Mutations at the interface between a minibinder and adenylate kinase

The starting design is a 68-residue minibinder whose three helices all lie against the target, adenylate kinase from Prochlorococcus marinus.

Target sequence: MKKHILFLGAPGAGKGTQAELISQSNSYLHLSTGELLRKEIEMNTALGIQVKDIMNRGELVSDELVLKIVRQNLVKDNKGWILDGYPRNLSQANSLNEVLNEINQPLELVFYLDIPEEVLIKRLLLRGRKDDTEETIRTRVDIYKKTTEPLIQYFKDLSLIEYIDADRDLKTISSDIKQKMA

Starting binder sequence: MSKAKEVMLEIYSKLVPQGGDEKVWDVIDEFFKDRNVEDMSDEEIKKLEKDIYKEVVKRLLEEAEENQ

Here is the predicted structure of the unmutated complex.
């Protein structure tokens, strides 16, 4: 059973829903970098205090600090984990792999939740915010694809990537993911 | 790629790991509304990027505080 999982997918592809379903069925950690940052701040941890201080100055939290928070959560005992939301570019992907190798928890599988662009746009229009237009949604999808294409190639070159047809019902998608994790 | 999309790409890639897709796009849409980025100088674009970064970070901090 693969234990160290990364999910890639456009907004609207069902990435978070699938990550949560798989993590619950396997008792894996579901790690979202945005949620980890918020949790550190809420709990006033040492790292949360640093994050809050940086944010109070109107500055971005560095990738180094984000990865310290990820590392802190992964060095705890776990049965496995699913990472979501990071990396979003090649520099981050390289930094992530370095940290994961240092703690002896290398990525084992990267799922790319694949949806035809036309299907994704229709989903986002139907479920989008009240003021979303087709033009706005197409721009977001285009930007997402441009950020993701290099990541897909990076993980393909490492022989980690598995494509999941995400234009199917939730149970079919989840079953496919579980089988590929075996 | 247009100048506007290049600016969006830079902002998106830096902020999304921290802010999530929805919040980052909300702020980008607000700041790009009624602007013609293609006509902006490099200096004006740098200020736009900085202002967007500040707004996203501000919203993240507000969300994390008890009295959000």
């Amino acid at each position: 059973m693969k234990k160290h999982i990364l999910f890639l997918g456009a907004p609207g592809a069902g990435k978070g829903t699938q990550a949560e379903l798989i993590s619950q069925s396997n008792s894996y950690l579901h790690l979202s970098t945005g949620e980890l940052l918020r949790k550190e701040i809420e709990m006033n941890t040492a790292l949360g205090i640093q994050v809050k201080d940086i944010m109070n100055r109107g500055e971005l939290v560095s990738d180094e600090l984000v990865l310290k928070i990820v590392r802190q959560n992964l060095v705890k005992d776990n049965k496995g984990w699913i990472l979501d939301g990071y990396p979003r570019n090649l520099s981050q992907a390289n930094s992530l792999n370095e940290v994961l190798n240092e703690i002896n928890q290398p990525l084992e599988l990267v799922f790319y939740l694949d949806i035809p662009e036309e299907v994704l746009i229709k989903r986002l229009l139907l479920r989008g915010r009240k003021d979303d237009t087709e033009e706005t949604i197409r721009t977001r999808v285009d930007i997402y694809k441009k950020t993701t294409e290099p990541l897909i190639q990076y993980f393909k070159d490492l022989s980690l990537i598995e494509y999941i047809d995400a234009d199917r019902d939730l149970k079919t998608i989840s079953s496919d993911i579980k089988q590929k994790m075996a | 790629m247009s100048k506007a999309k290049e600016v969006m790409l830079e902002i998106y890639s830096k902020l999304v790991p921290q802010g999530g897709d929805e919040k980052v796009w909300d702020v980008i849409d607000e700041f790009f509304k009624d602007r013609n980025v293609e006509d902006m100088s490099d200096e004006e674009i740098k200020k736009l990027e900085k202002d967007i970064y500040k707004e996203v970070v501000k919203r993240l901090l507000e969300e994390a505080e008890e009295n959000q």

Binder helix 1 rests M8, L9 and Y12 against the target helix bearing I143, then places Q18 beside target L37 and V61. On helix 2, W25 lies against target R140 and I143, while D21, D26 and D29 pair with target arginines. Helix 3 covers target M55 and the loop that follows it.

All structures and outcomes described here are computed, from predicted complexes scored at the interface, and none is measured. Each mutant is compared with its parent, the best design up to that point, and mutated positions always belong to the binder.

(1) M to L at position 1, ahead of helix 1, slightly increases predicted affinity. Both side chains lie against target K146, and binder M8 loses touch with target T139, so the contacts do not explain the small gain. This mutant becomes the parent.

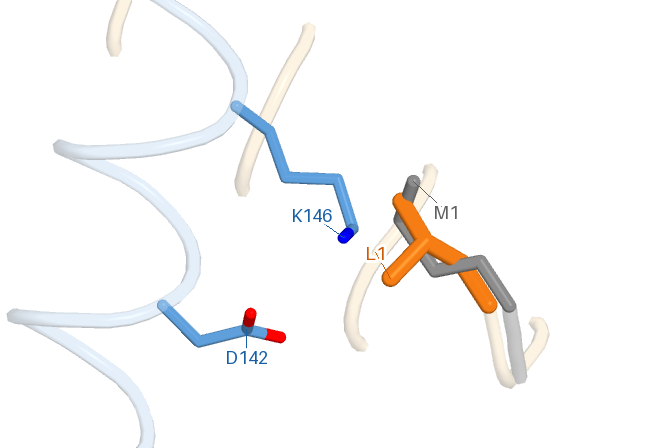
M to L at position 1, with the old side chain in gray, the new one in orange and target D142 and K146 in blue. In every panel, a dashed line is a polar contact in that particular model; the description keeps to bonds found in a majority of the models.

(2) V to Y at position 57 in helix 3, with N to D at position 67 in the tail, is predicted to be advantageous. Tyrosine keeps valine's contacts with target M55 and L60, leaves target G58, and reaches target V61, hydrogen bonding to its backbone. D67 trades a hydrogen bond to target E42 for a salt bridge with target R38, though its negative charge remains near that glutamate. Either new interaction could contribute, and both mutations are carried forward.

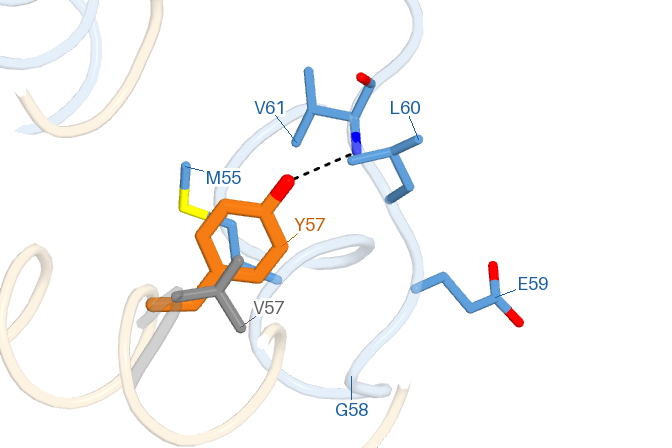
V to Y at position 57, beside target M55, G58, L60 and V61.

(3) K to F at position 5 in helix 1, with D to F at position 29 in helix 2, scores about level with the parent. Salt bridges to target D142 and R140 disappear. In their place, F5 rests on target D142, I143 and K146, and F29 on target T136, T139 and R140. The added packing may offset the lost charge pairs. Neither mutation is kept.

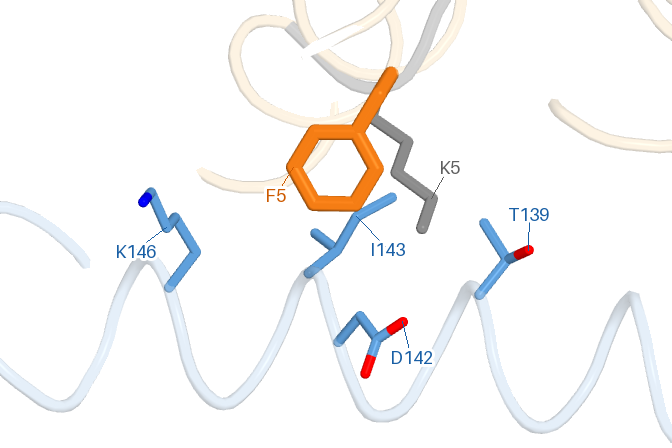
K to F at position 5, near target D142, I143 and K146.

(4) K to M at position 14 in helix 1, with D to A at position 39 in a loop, leaves predicted affinity about the same. Methionine meets target L60 as lysine does, suggesting that this contact relies on the nonpolar part of the side chain. Position 39 has no consistent target partner in either form. The parent stands.

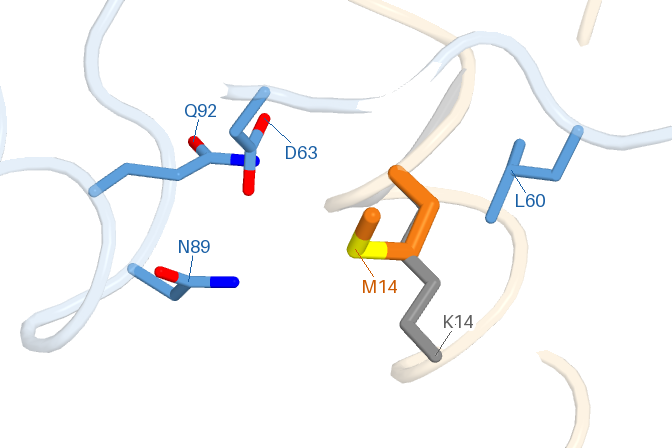
K to M at position 14, with target L60, D63, N89 and Q92.

(5) S to T at position 13 in helix 1 is predicted to be tolerated, with no gain. Threonine preserves the contacts with target R88 and N89 and the backbone hydrogen bond to target Q92. It also touches target T147 but loses serine's hydrogen bond to target N89, an apparently even exchange. Serine stays.

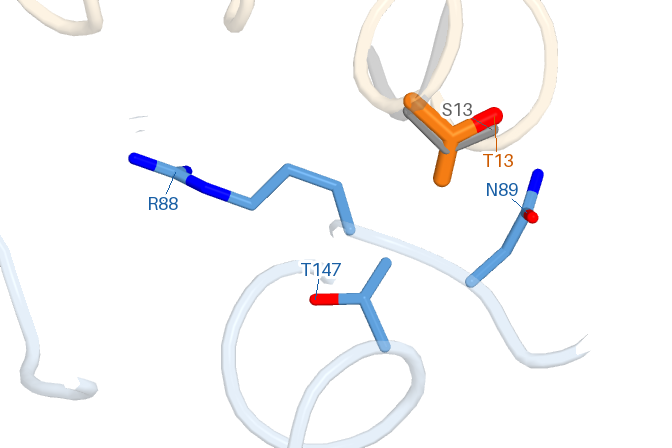
S to T at position 13, beside target R88, N89 and T147.

(6) With Y to I at position 57, predicted affinity decreases sharply. Isoleucine still meets target M55, but contacts target G58 and E59 in place of L60 and V61, and the backbone hydrogen bond is gone. A short, branched side chain without a hydroxyl probably cannot secure this target loop as tyrosine does. The parent keeps Y57.

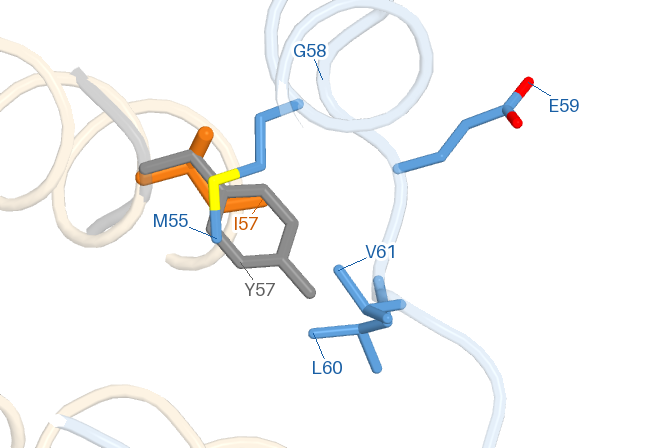
Y to I at position 57, with target M55 and the loop from G58 to V61.

(7) L to I at position 60 in helix 3 scores slightly above the parent. Both isomers touch target M55, and binder A64 regains a contact with target I41 that was lost in mutant 2. The different branching may let the helix settle a little better on this nonpolar patch. This mutant is the new parent.

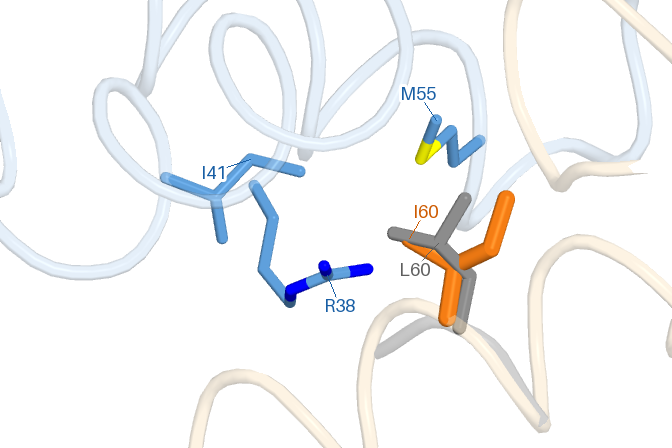
L to I at position 60, near target R38, I41 and M55.

(8) D to F at position 29, now made alone, is predicted to be neutral. Aspartate forms a salt bridge with target R140 but also sits near the like charge of target D132. Phenylalanine removes both the attraction and the repulsion and lies across target T136, T139 and R140, while binder E22 pairs with target R127 and R140. These changes seem to cancel, and D29 is retained.

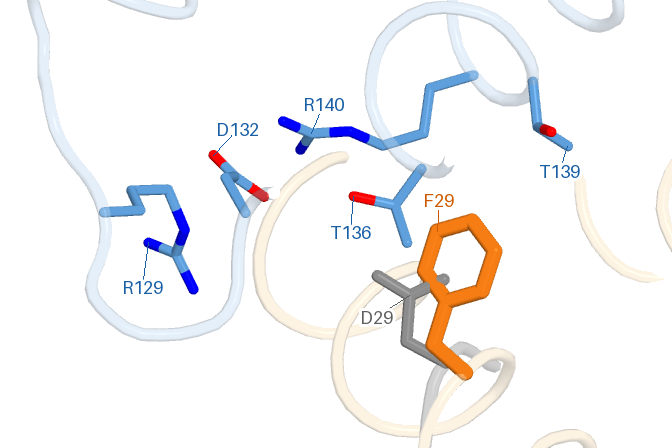
D to F at position 29, with target D132, T136, T139 and R140.

(9) Predicted affinity is essentially unchanged by Y to F at position 12 in helix 1. Removing the hydroxyl breaks a hydrogen bond to target R88, while the ring stays on target I143 and T147. That bond therefore appears to add little, perhaps because water can satisfy the same groups. The mutation is not adopted.

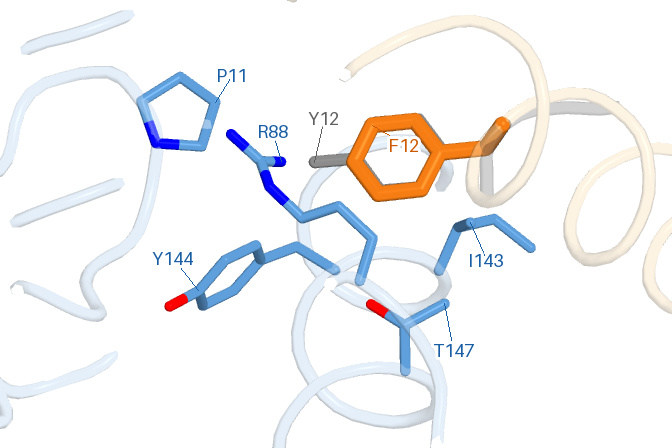
Y to F at position 12, beside target R88, I143 and T147.

(10) E to D at position 22 in helix 2 scores on a par with the parent. Glutamate only grazes target R129, whereas aspartate rests against it and forms salt bridges with both target R127 and R129. Such pairs may bring little net benefit once the cost of shedding water is paid. E22 remains.

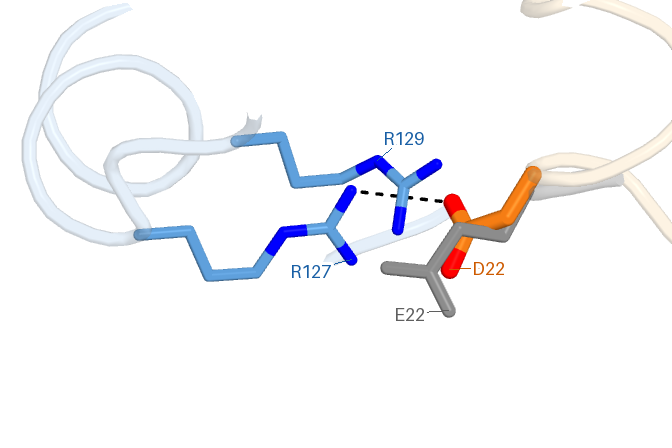
E to D at position 22, near target R127 and R129.

(11) W to E at position 25 in helix 2 is predicted to be damaging. Tryptophan spans target R140 and I143, while glutamate keeps only the first and adds a salt bridge to target R88. Binder K5 and L9 also lose target I143. The new charge pair apparently cannot replace a broad aromatic surface, and the mutant is set aside.

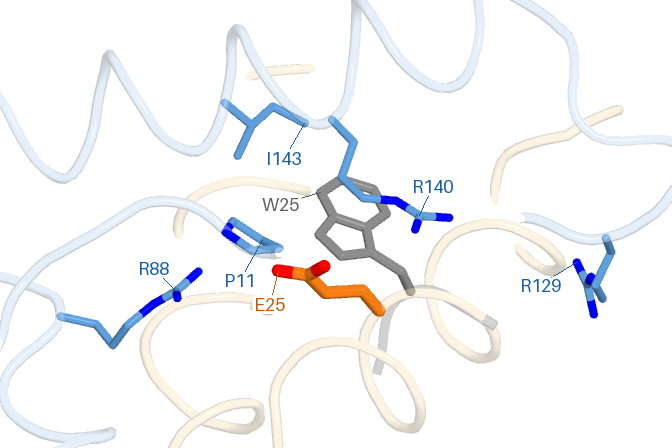
W to E at position 25, with target R88, R140 and I143.

(12) Q to Y at position 18 in helix 1 scores far below the parent. Its own contacts do not explain this, since tyrosine, like glutamine, touches target L37, V61 and V66 and hydrogen bonds to the V61 backbone. Elsewhere, binder M8 loses target T139, and binder L9 and Y12 lose target T147, suggesting that the bulky ring displaces helix 1. Q18 is kept.

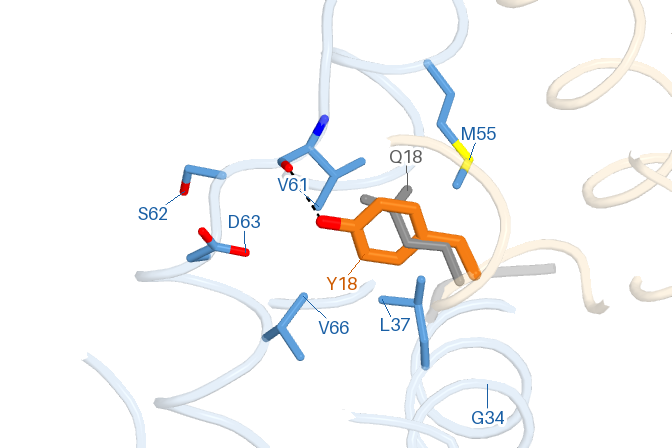
Q to Y at position 18, among target L37, V61 and V66.

(13) W to Y at position 25 is predicted to be tolerated, without improvement. Tyrosine gives up target I143 but stays against target R140 and hydrogen bonds to its backbone. Since glutamate loses the same contact and fares worse, an uncharged ring beside the arginine may matter more than reaching the isoleucine. The parent is unchanged.

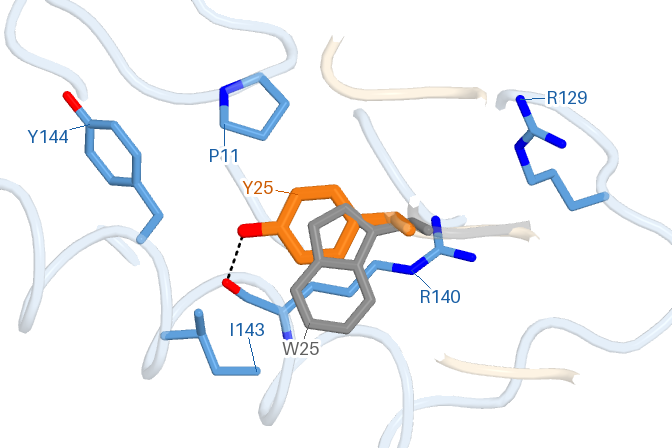
W to Y at position 25, near target R140, I143 and Y144.

(14) I to M at position 60, combined with D to N at position 67, has no appreciable effect on predicted affinity. Methionine maintains the nonpolar contact with target M55. D67 has no stable target partner in this parent, and restoring asparagine recovers the hydrogen bond to target E42. Both sites seem permissive, although opposing effects could be hidden in the pair. Neither mutation is carried forward.

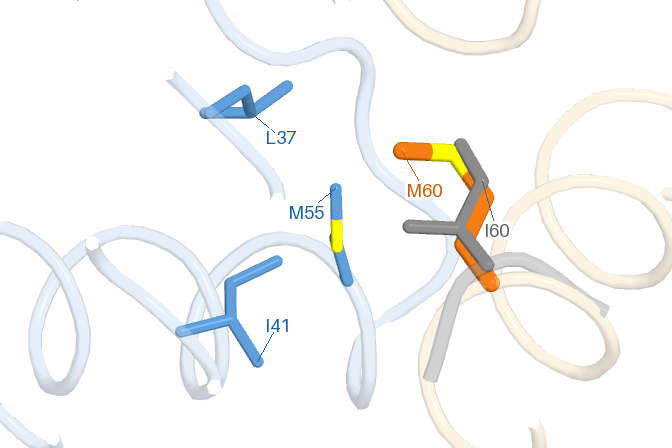
I to M at position 60, with target L37, I41 and M55.

(15) Y to F at position 57 decreases predicted affinity. The ring still lies on target M55 and L60 and now touches target G58 and E59, but both the packing and the hydrogen bond at target V61 are lost. As the two residues differ only by a hydroxyl, that group probably anchors the ring to the loop. Tyrosine stays.

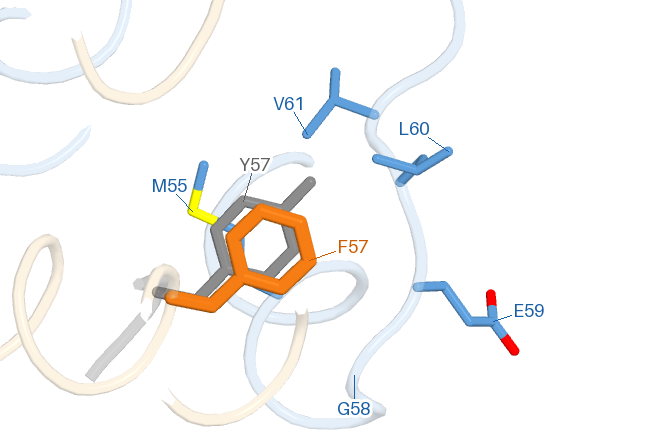
Y to F at position 57, beside target M55, E59, L60 and V61.

(16) K to P at position 5, together with Q to N at position 18, scores below the parent. Proline loses the salt bridge to target D142, scarcely reaches target I143 and may disturb helix 1. The shorter asparagine retains target L37 and V61, including the hydrogen bond, but falls short of target V66. Either mutation could be responsible, and both are discarded.

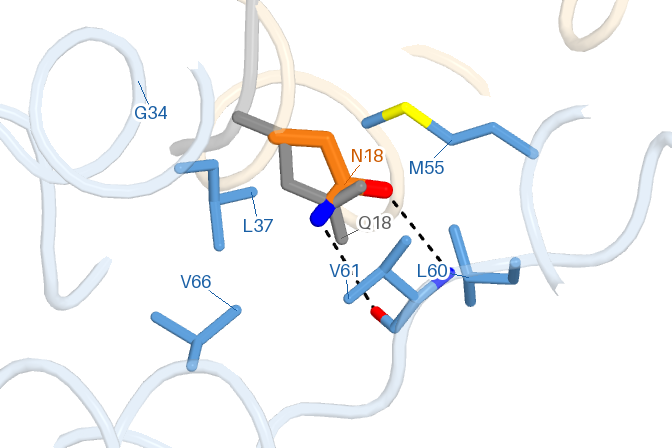
Q to N at position 18, among target L37, V61 and V66.

(17) Y to A at position 57 is predicted to be damaging. Alanine touches only target M55, giving up target L60 and V61 along with the hydrogen bond. The penalty is smaller than with isoleucine, so size alone does not account for the series, and isoleucine's branching may carry an extra cost. The parent again stands.

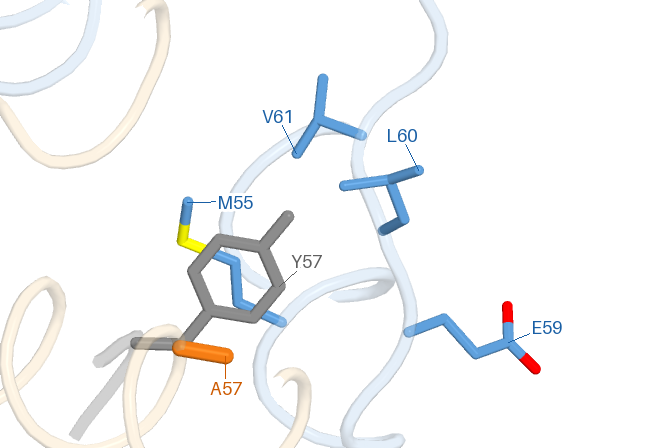
Y to A at position 57, with target M55, L60 and V61.

(18) W to F at position 25 scores about the same as the parent. The smaller ring touches target R140 and I143 just as tryptophan does, supporting the inference that this site suits an aromatic face and needs no hydrogen bond from it. W25 is retained.

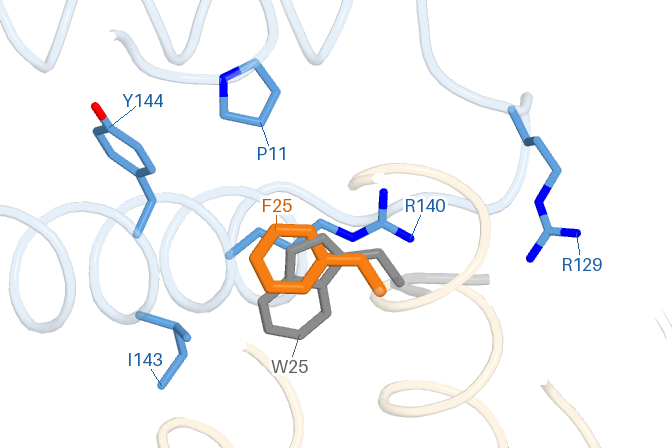
W to F at position 25, near target R129, R140 and I143.

The best design is mutant 7, whose predicted affinity is far above that of the starting design and whose interface is modelled with confidence. It carries M to L at position 1, V to Y at position 57, L to I at position 60 and N to D at position 67.

Final binder sequence: LSKAKEVMLEIYSKLVPQGGDEKVWDVIDEFFKDRNVEDMSDEEIKKLEKDIYKEVYKRILEEAEEDQ

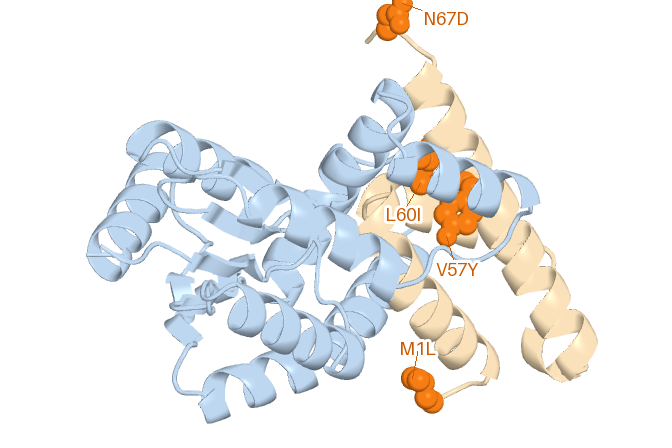
The final complex, with the target in pale blue, the binder in pale orange and the side chains that differ from the start as orange spheres.

Against this target, the predictions favor a binder that holds the loop around target V61 from two helices, with binder Y57 and Q18 each hydrogen bonding to its backbone. Position 57 calls for tyrosine, apparently for both its reach and its hydroxyl, since phenylalanine, alanine and especially isoleucine score below it. Position 18 does best with glutamine among the residues tried. Tyrosine there is predicted to be very damaging, while the evidence against asparagine comes only from a double mutant.

Beside target R140, the predictions favor an aromatic residue at binder position 25, where W, Y and F serve about equally and glutamate is best avoided. Binder M8, L9 and the ring at position 12 cover target I143, and that ring can do without its hydroxyl. Binder position 60 suits a nonpolar side chain against target M55, with isoleucine slightly ahead of leucine, and position 1 slightly prefers leucine to methionine. Binder P17 and D21 engage target R88 in the final model, though their importance is untested. Rearranging the salt bridges at binder positions 22 and 29 brings no predicted gain, so these rank behind preserving the aromatic packing and the close fit to the target loop.